The target is a DUF1659 domain-containing protein from Clostridiaceae.

Target sequence: MTVSQELQTKELILTFTRLNDQGKNVGELRRIKNFKVTALAEDIHEVAMLIADLSEQTFEGVSVQETSKIQLV

Starting nanobody binder, numbered sequentially: EVQLVESGGGLVQPGGSLRLSCAASGFIISERLMSWVRQAPGKGLEWIGTILRSGSIFYNPSLKSLVTISRDNSKNTLYLQMNSLRAEDTATYYCAALKSGSSSGSGLRRRYWGQGTTVTVSS

Predicted complex (target, then binder):
């Protein structure tokens, strides 16, 4: 009996904050889908820093989310 | 010593295609994160995409179907292919290279920037 695990999706989740119309900090998430990303964590962080700076938002962090299919083969 | 020179801009009809080039000198582009960014007249900067040292590419999701980033390491040149251009794609297009070594500062200041090449989409 053999079980496989196959990567289905891989996403970057960037977390930012901004001021809303009432002057409150609110969190925002941005998702970037890429099924074939091979990347060092520090490179992913530098992408997030560029995006944050262009958006004039405060960068809070980046996470990688993966979804895999598990099945008998 | 580090220099980035964008080229390939100009006037193009709606629906047309254009390939921009970014020739790099003073560093090897495959060793740096390279990005394309644009600024439409009267608008803020918009991130288009970044090619990583591994060759993996992140795109702005809103532009992913319209653009393709590539590099030619033998020519030390970064490319942006744009298809199905519309008036809203009129902008100055910049390339950027992440600085080597330890540096502090914003994402903008951690990078070298070219002078930009202007694309105008108009009938």
């Amino acid at each position: 009996m053999t079980v496989s695990q196959e990567l289905q999706t891989k996403e970057l989740i960037l977390t930012f904050t901004r001021l809303n119309d009432q002057g409150k900090n609110v969190g925002e998430l941005r998702r970037i889908k890429n099924f074939k990303v091979t990347a060092l964590a520090e490179d992913i962080h530098e992408v997030a820093m560029l995006i944050a700076d262009l958006s004039e938002q405060t960068f809070e962090g980046v996470s990688v989310q993966e979804t895999s299919k598990i099945q008998l083969v | 010593e580090v220099q980035l020179v964008e080229s390939g801009g100009g006037l193009v009809q709606p629906g047309g295609s254009l390939r921009l080039s970014c020739a790099a000198s003073g560093f090897i582009i495959s060793e740096r994160l390279m990005s394309w960014v644009r600024q439409a007249p009267g608008k803020g900067l918009e991130w288009i995409g970044t090619i990583l040292r591994s060759g993996s590419i992140f795109y702005n999701p809103s532009l992913k179907s319209l653009v393709t980033i590539s590099r030619d390491n033998s020519k030390n040149t970064l490319y942006l292919q744009m298809n199905s251009l519309r008036a809203e794609d009129t902008a100055t297009y910049y390339c950027a290279a992440l600085k080597s070594g330890s540096s502090s500062g914003s994402g903008l200041r951690r990078r070298y920037w070219g002078q930009g090449t202007t694309v105008t989409v108009s009938s």

All structures and outcomes here come from computation, not experiment.

## Variant 1

Do F58S and L108K in the binder hurt or help binding?

Prediction: Neither, so the starting design remains the reference. Serine gives up phenylalanine's packing against target L12, I32, N34, V37 and V47 and touches target F35 instead, while K108 loses target D53 and L54. New contacts, including binder S56 against target K36, may compensate.

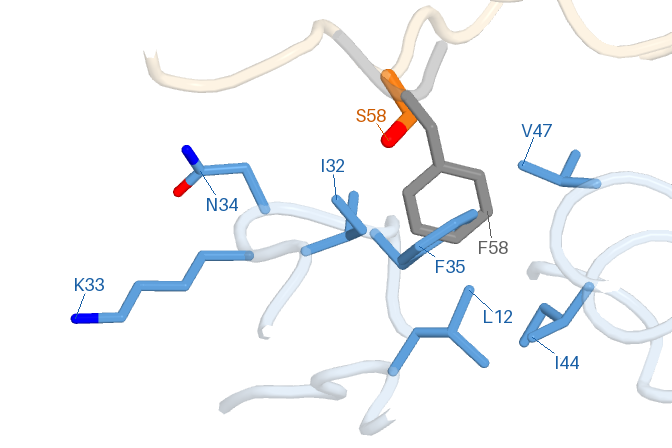
F58S near target L12, I32 and F35, with the old side chain gray, the new orange and target residues blue. In every panel, a dashed line is a polar contact in that particular model; only those that persist from model to model count as bonds in the text.

## Variant 2

Do L52M and R111L strengthen or weaken the complex?

Prediction: They weaken it. Methionine trades target A39 for V47, and L111 loses arginine's hydrogen bond to the target E46 backbone. Either substitution could be responsible.

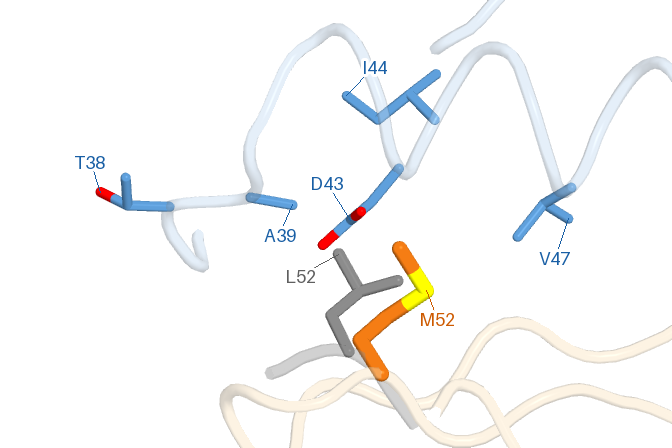
L52M near target A39, D43 and V47.

## Variant 3

Might L52I and S54D make this a weaker binder?

Prediction: Stronger, in fact, and this becomes the reference. Isoleucine keeps leucine's contacts with target A39 and D43. Nearby in CDR2, serine's hydrogen bond to target T38 gives way to bonds from D54 to target K36, T38 and A39. Engaging that loop may explain the gain, though the substitutions arrive together.

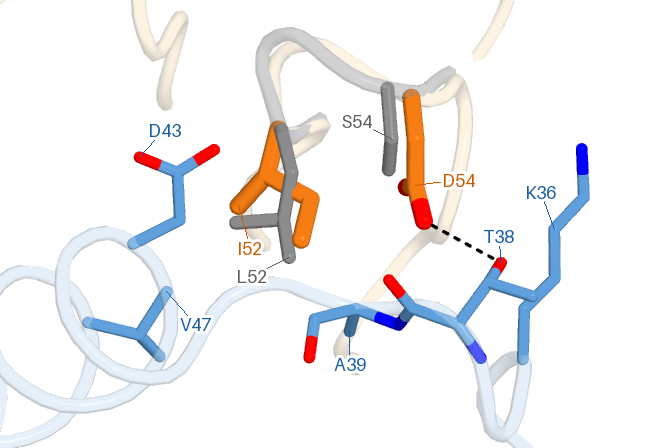
L52I and S54D near target K36, T38, A39 and D43.

## Variant 4

Does the T50S variant hold the target more tightly?

Prediction: Seemingly not; its grip loosens. Both residues touch V47 in the target helix, but serine lacks threonine's methyl group and may fill the space less well.

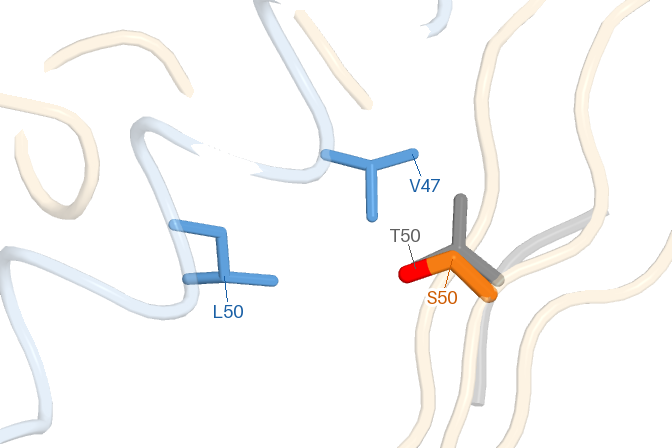
T50S near target V47 and L50.

## Variant 5

How do I52L and F58L affect complex formation?

Prediction: It is disfavoured. L52 keeps target D43 but loses A39, while L58 keeps target L12, I32 and V47 but loses F35 and I44. This pair alone cannot show which substitution matters.

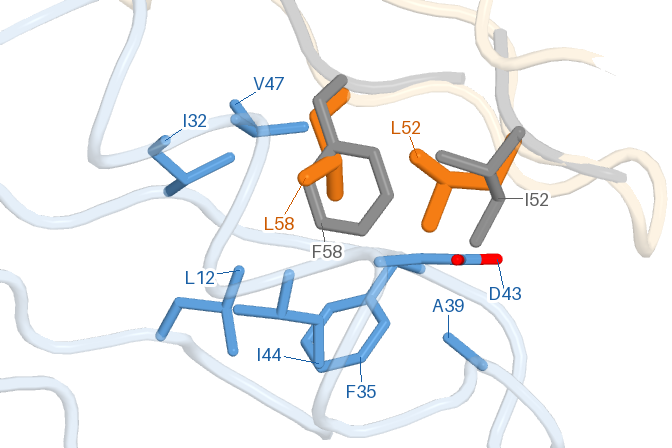
I52L and F58L near target I32, F35, A39 and D43.

## Variant 6

How does binding shift, if at all, with F58L alone?

Prediction: It shifts upward, making this the reference. Leucine retains only target I32 and F35 from phenylalanine's broader patch, but binder I52 now reaches target F35 and binder D54 rests against target K36. The smaller side chain may let CDR2 settle closer. Variant 5 differs only at position 52, so isoleucine is preferred there in this setting.

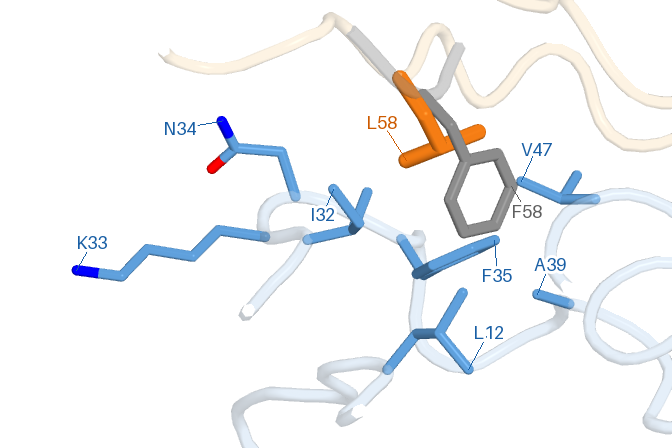
F58L near target L12, I32, F35 and V47.

## Variant 7

Does I57T hurt or help binding?

Prediction: Neither, and the reference stands. Both residues merely graze target N34, which probably leaves little to gain or lose.

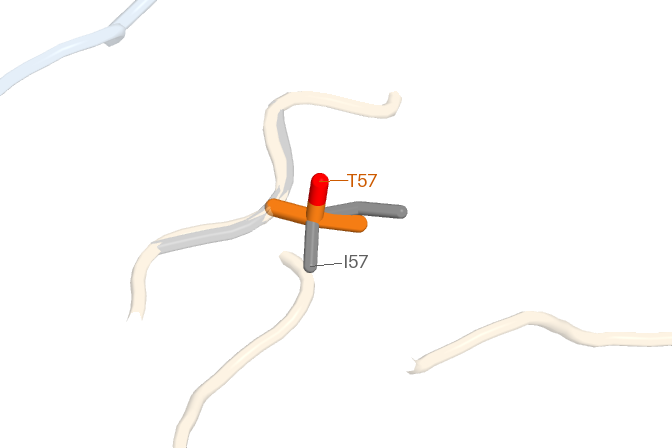
I57T, with no target residue close enough to draw.

## Variant 8

Do L33S and S106K strengthen or weaken the complex?

Prediction: They do neither. In CDR1, S33 loses leucine's contact with target D43; in CDR3, K106 loses serine's hydrogen bond to target D53. Both contacts appear dispensable.

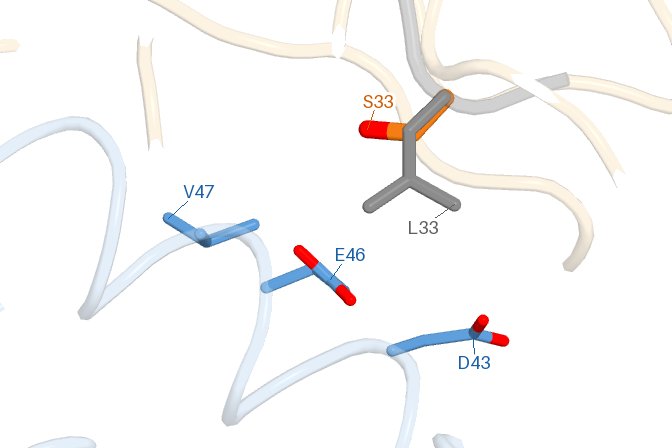
L33S near target D43, E46 and V47.

## Variant 9

Might L58Y and G107K make this a weaker binder?

Prediction: Yes, much weaker. Tyrosine keeps target I32 and F35 and hydrogen-bonds to the target K36 backbone, while binder D54 loses its bond to that residue. K107 leans on target D53, which glycine only brushes. Tyrosine may disturb CDR2's fit, but lysine could also contribute.

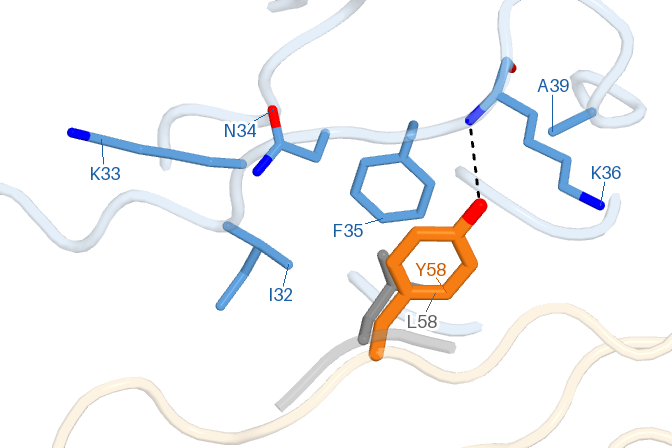
L58Y near target I32, F35 and K36.

## Variant 10

Does the L33T variant hold the target more tightly?

Prediction: Seemingly not; its grip stays similar. Threonine hardly reaches target D43, again suggesting that leucine's packing there adds little.

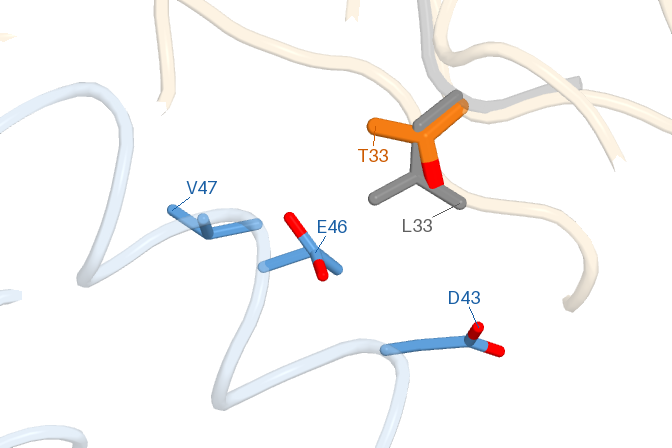
L33T near target D43, E46 and V47.

## Variant 11

How does R53Y affect complex formation?

Prediction: It is strongly disfavoured. Tyrosine still lies against target D43 but cannot replace arginine's salt bridges to target E42 and D43. This acidic stretch of helix appears to want a positive partner.

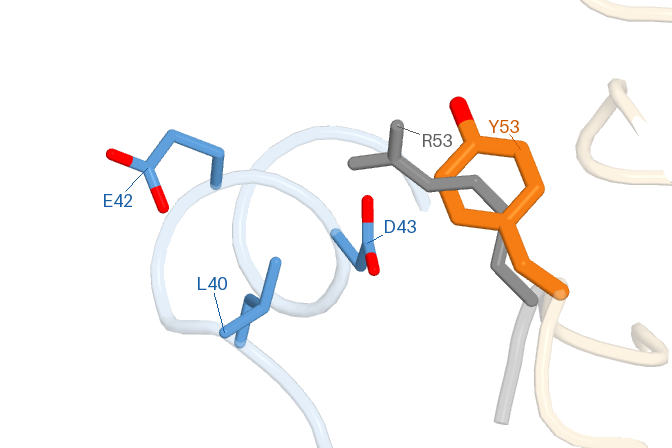
R53Y near target L40, E42 and D43.

## Variant 12

How does binding shift, if at all, with S106R?

Prediction: It doesn't shift. Serine's hydrogen bond to target D53 disappears, and arginine only skims that residue despite its complementary charge.

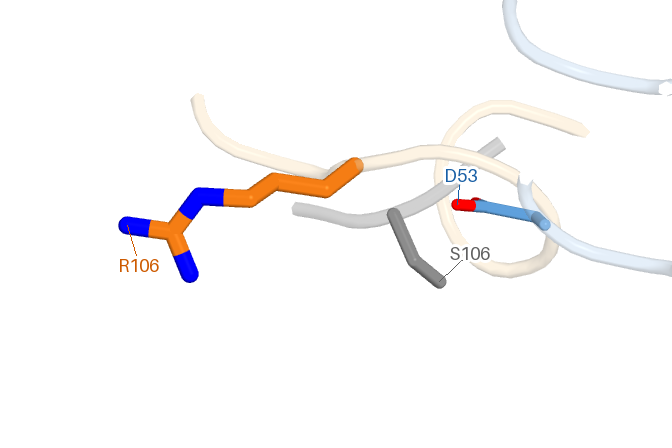
S106R near target D53.

## Variant 13

Does L58E hurt or help binding?

Prediction: It hurts greatly. Glutamate keeps target F35 but loses I32, and binder D54 loses its hold on target K36. Placing a charge against this hydrophobic patch is probably costly.

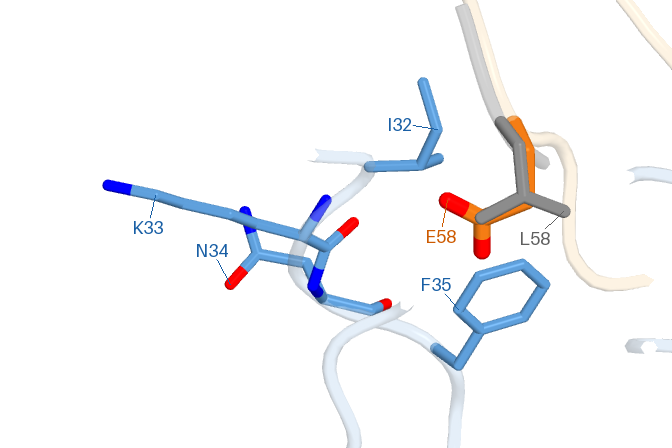
L58E near target I32 and F35.

## Variant 14

Do D54S and R111Y strengthen or weaken the complex?

Prediction: They weaken it greatly. Serine drops aspartate's hydrogen bonds to target K36, T38 and A39. Tyrosine keeps target L50 but loses arginine's bond to the target E46 backbone. Both losses may matter.

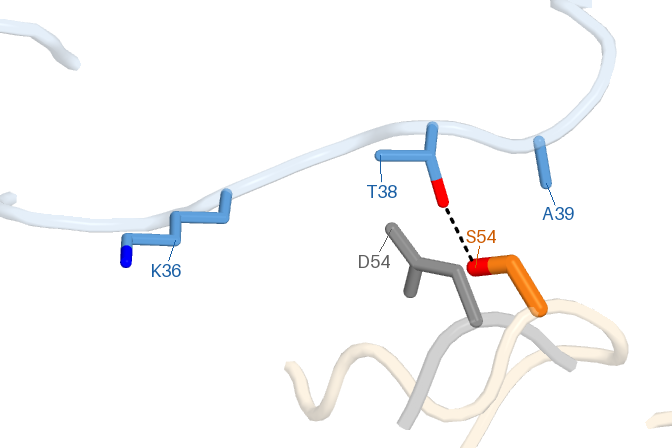
D54S near target K36, T38 and A39.

## Variant 15

Might L108S make this a weaker binder?

Prediction: Not weaker, just about equivalent. Leucine's backbone hydrogen bond to target D53 and its packing against target L54 both vanish. A new salt bridge from binder R111 to target D53 may compensate.

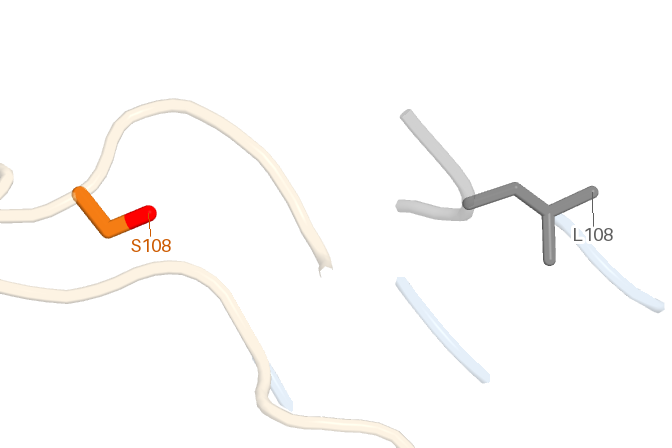
L108S, with the old binder overlaid on the new pose and no target residue close enough to draw.

## Variant 16

Does the variant with S56D and R111K hold the target more tightly?

Prediction: Seemingly not; its grip loosens sharply. D56 keeps the bond to the target K36 backbone but loses target F35, and its charge may repel binder D54. K111 exchanges target E46 and L50 for a salt bridge with target D53. Their effects cannot be separated.

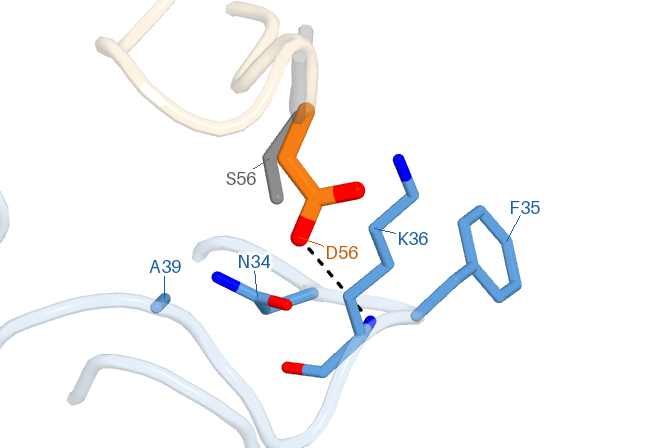
S56D near target F35 and K36.

## Variant 17

How does R111I affect complex formation?

Prediction: It is disfavoured. Isoleucine loses the hydrogen bond to the target E46 backbone and scarcely reaches target L50. Arginine's length and polar tip seem to suit this helix.

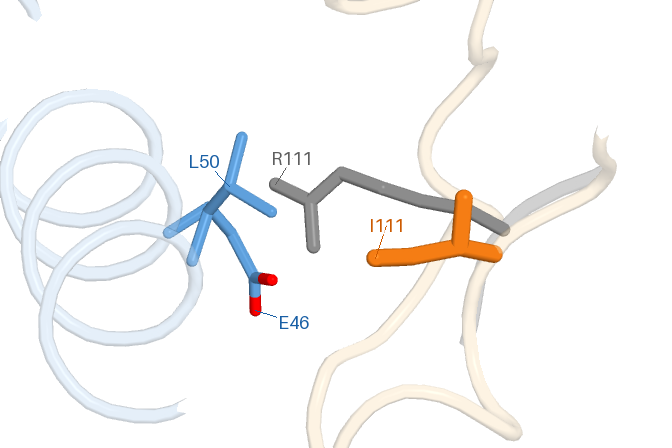
R111I near target E46 and L50.

## Variant 18

How does binding shift, if at all, with D54T and L58F?

Prediction: It shifts far downward. Threonine replaces aspartate's network with a bond to the target T38 backbone. Phenylalanine spreads across target L12, I32, N34, V37 and V47, but binder positions 52, 56 and 58 all lose target F35. Undoing F58L probably costs something, and the lost hydrogen bonds may add to it.

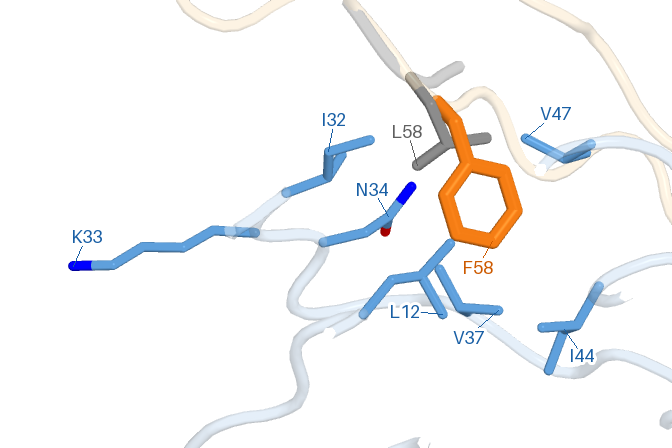
L58F near target L12, I32, V37 and V47.

## What does this target want from a binder?

The best design is variant 6, which carries L52I, S54D and F58L. It is predicted to bind far better than the start, with a confidently modelled interface.

Final sequence: EVQLVESGGGLVQPGGSLRLSCAASGFIISERLMSWVRQAPGKGLEWIGTIIRDGSILYNPSLKSLVTISRDNSKNTLYLQMNSLRAEDTATYYCAALKSGSSSGSGLRRRYWGQGTTVTVSS

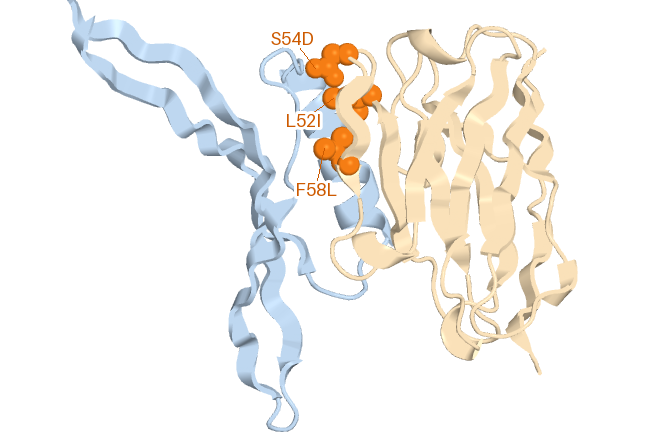
The final complex, with the target pale blue, the binder pale orange and the L52I, S54D and F58L side chains as orange spheres.

The predictions favour a CDR2 fitted closely to the target's loop and adjoining helix. Aliphatic I52 and L58 join small S56 around target F35, and D54 hydrogen-bonds to target K36, T38 and A39. Positive R53 pairs with target E42 and D43, while threonine at binder position 50 meets target V47.

Further along the helix, they favour arginine at binder position 111 against target E46 and L50. The binder's hydrophobic framework residues V37, L45, W47 and W113 cover target I32, L50, I51 and L54, though no variant tests them. Binder positions 33, 57, 106 and 108 tolerate the substitutions tried, without gain.

The predictions argue against removing the charge at binder position 53, shortening 50 or 111, or placing glutamate at 58. Replacing D54, or introducing D56 or Y58, also looks unfavourable, although that evidence comes only from paired substitutions.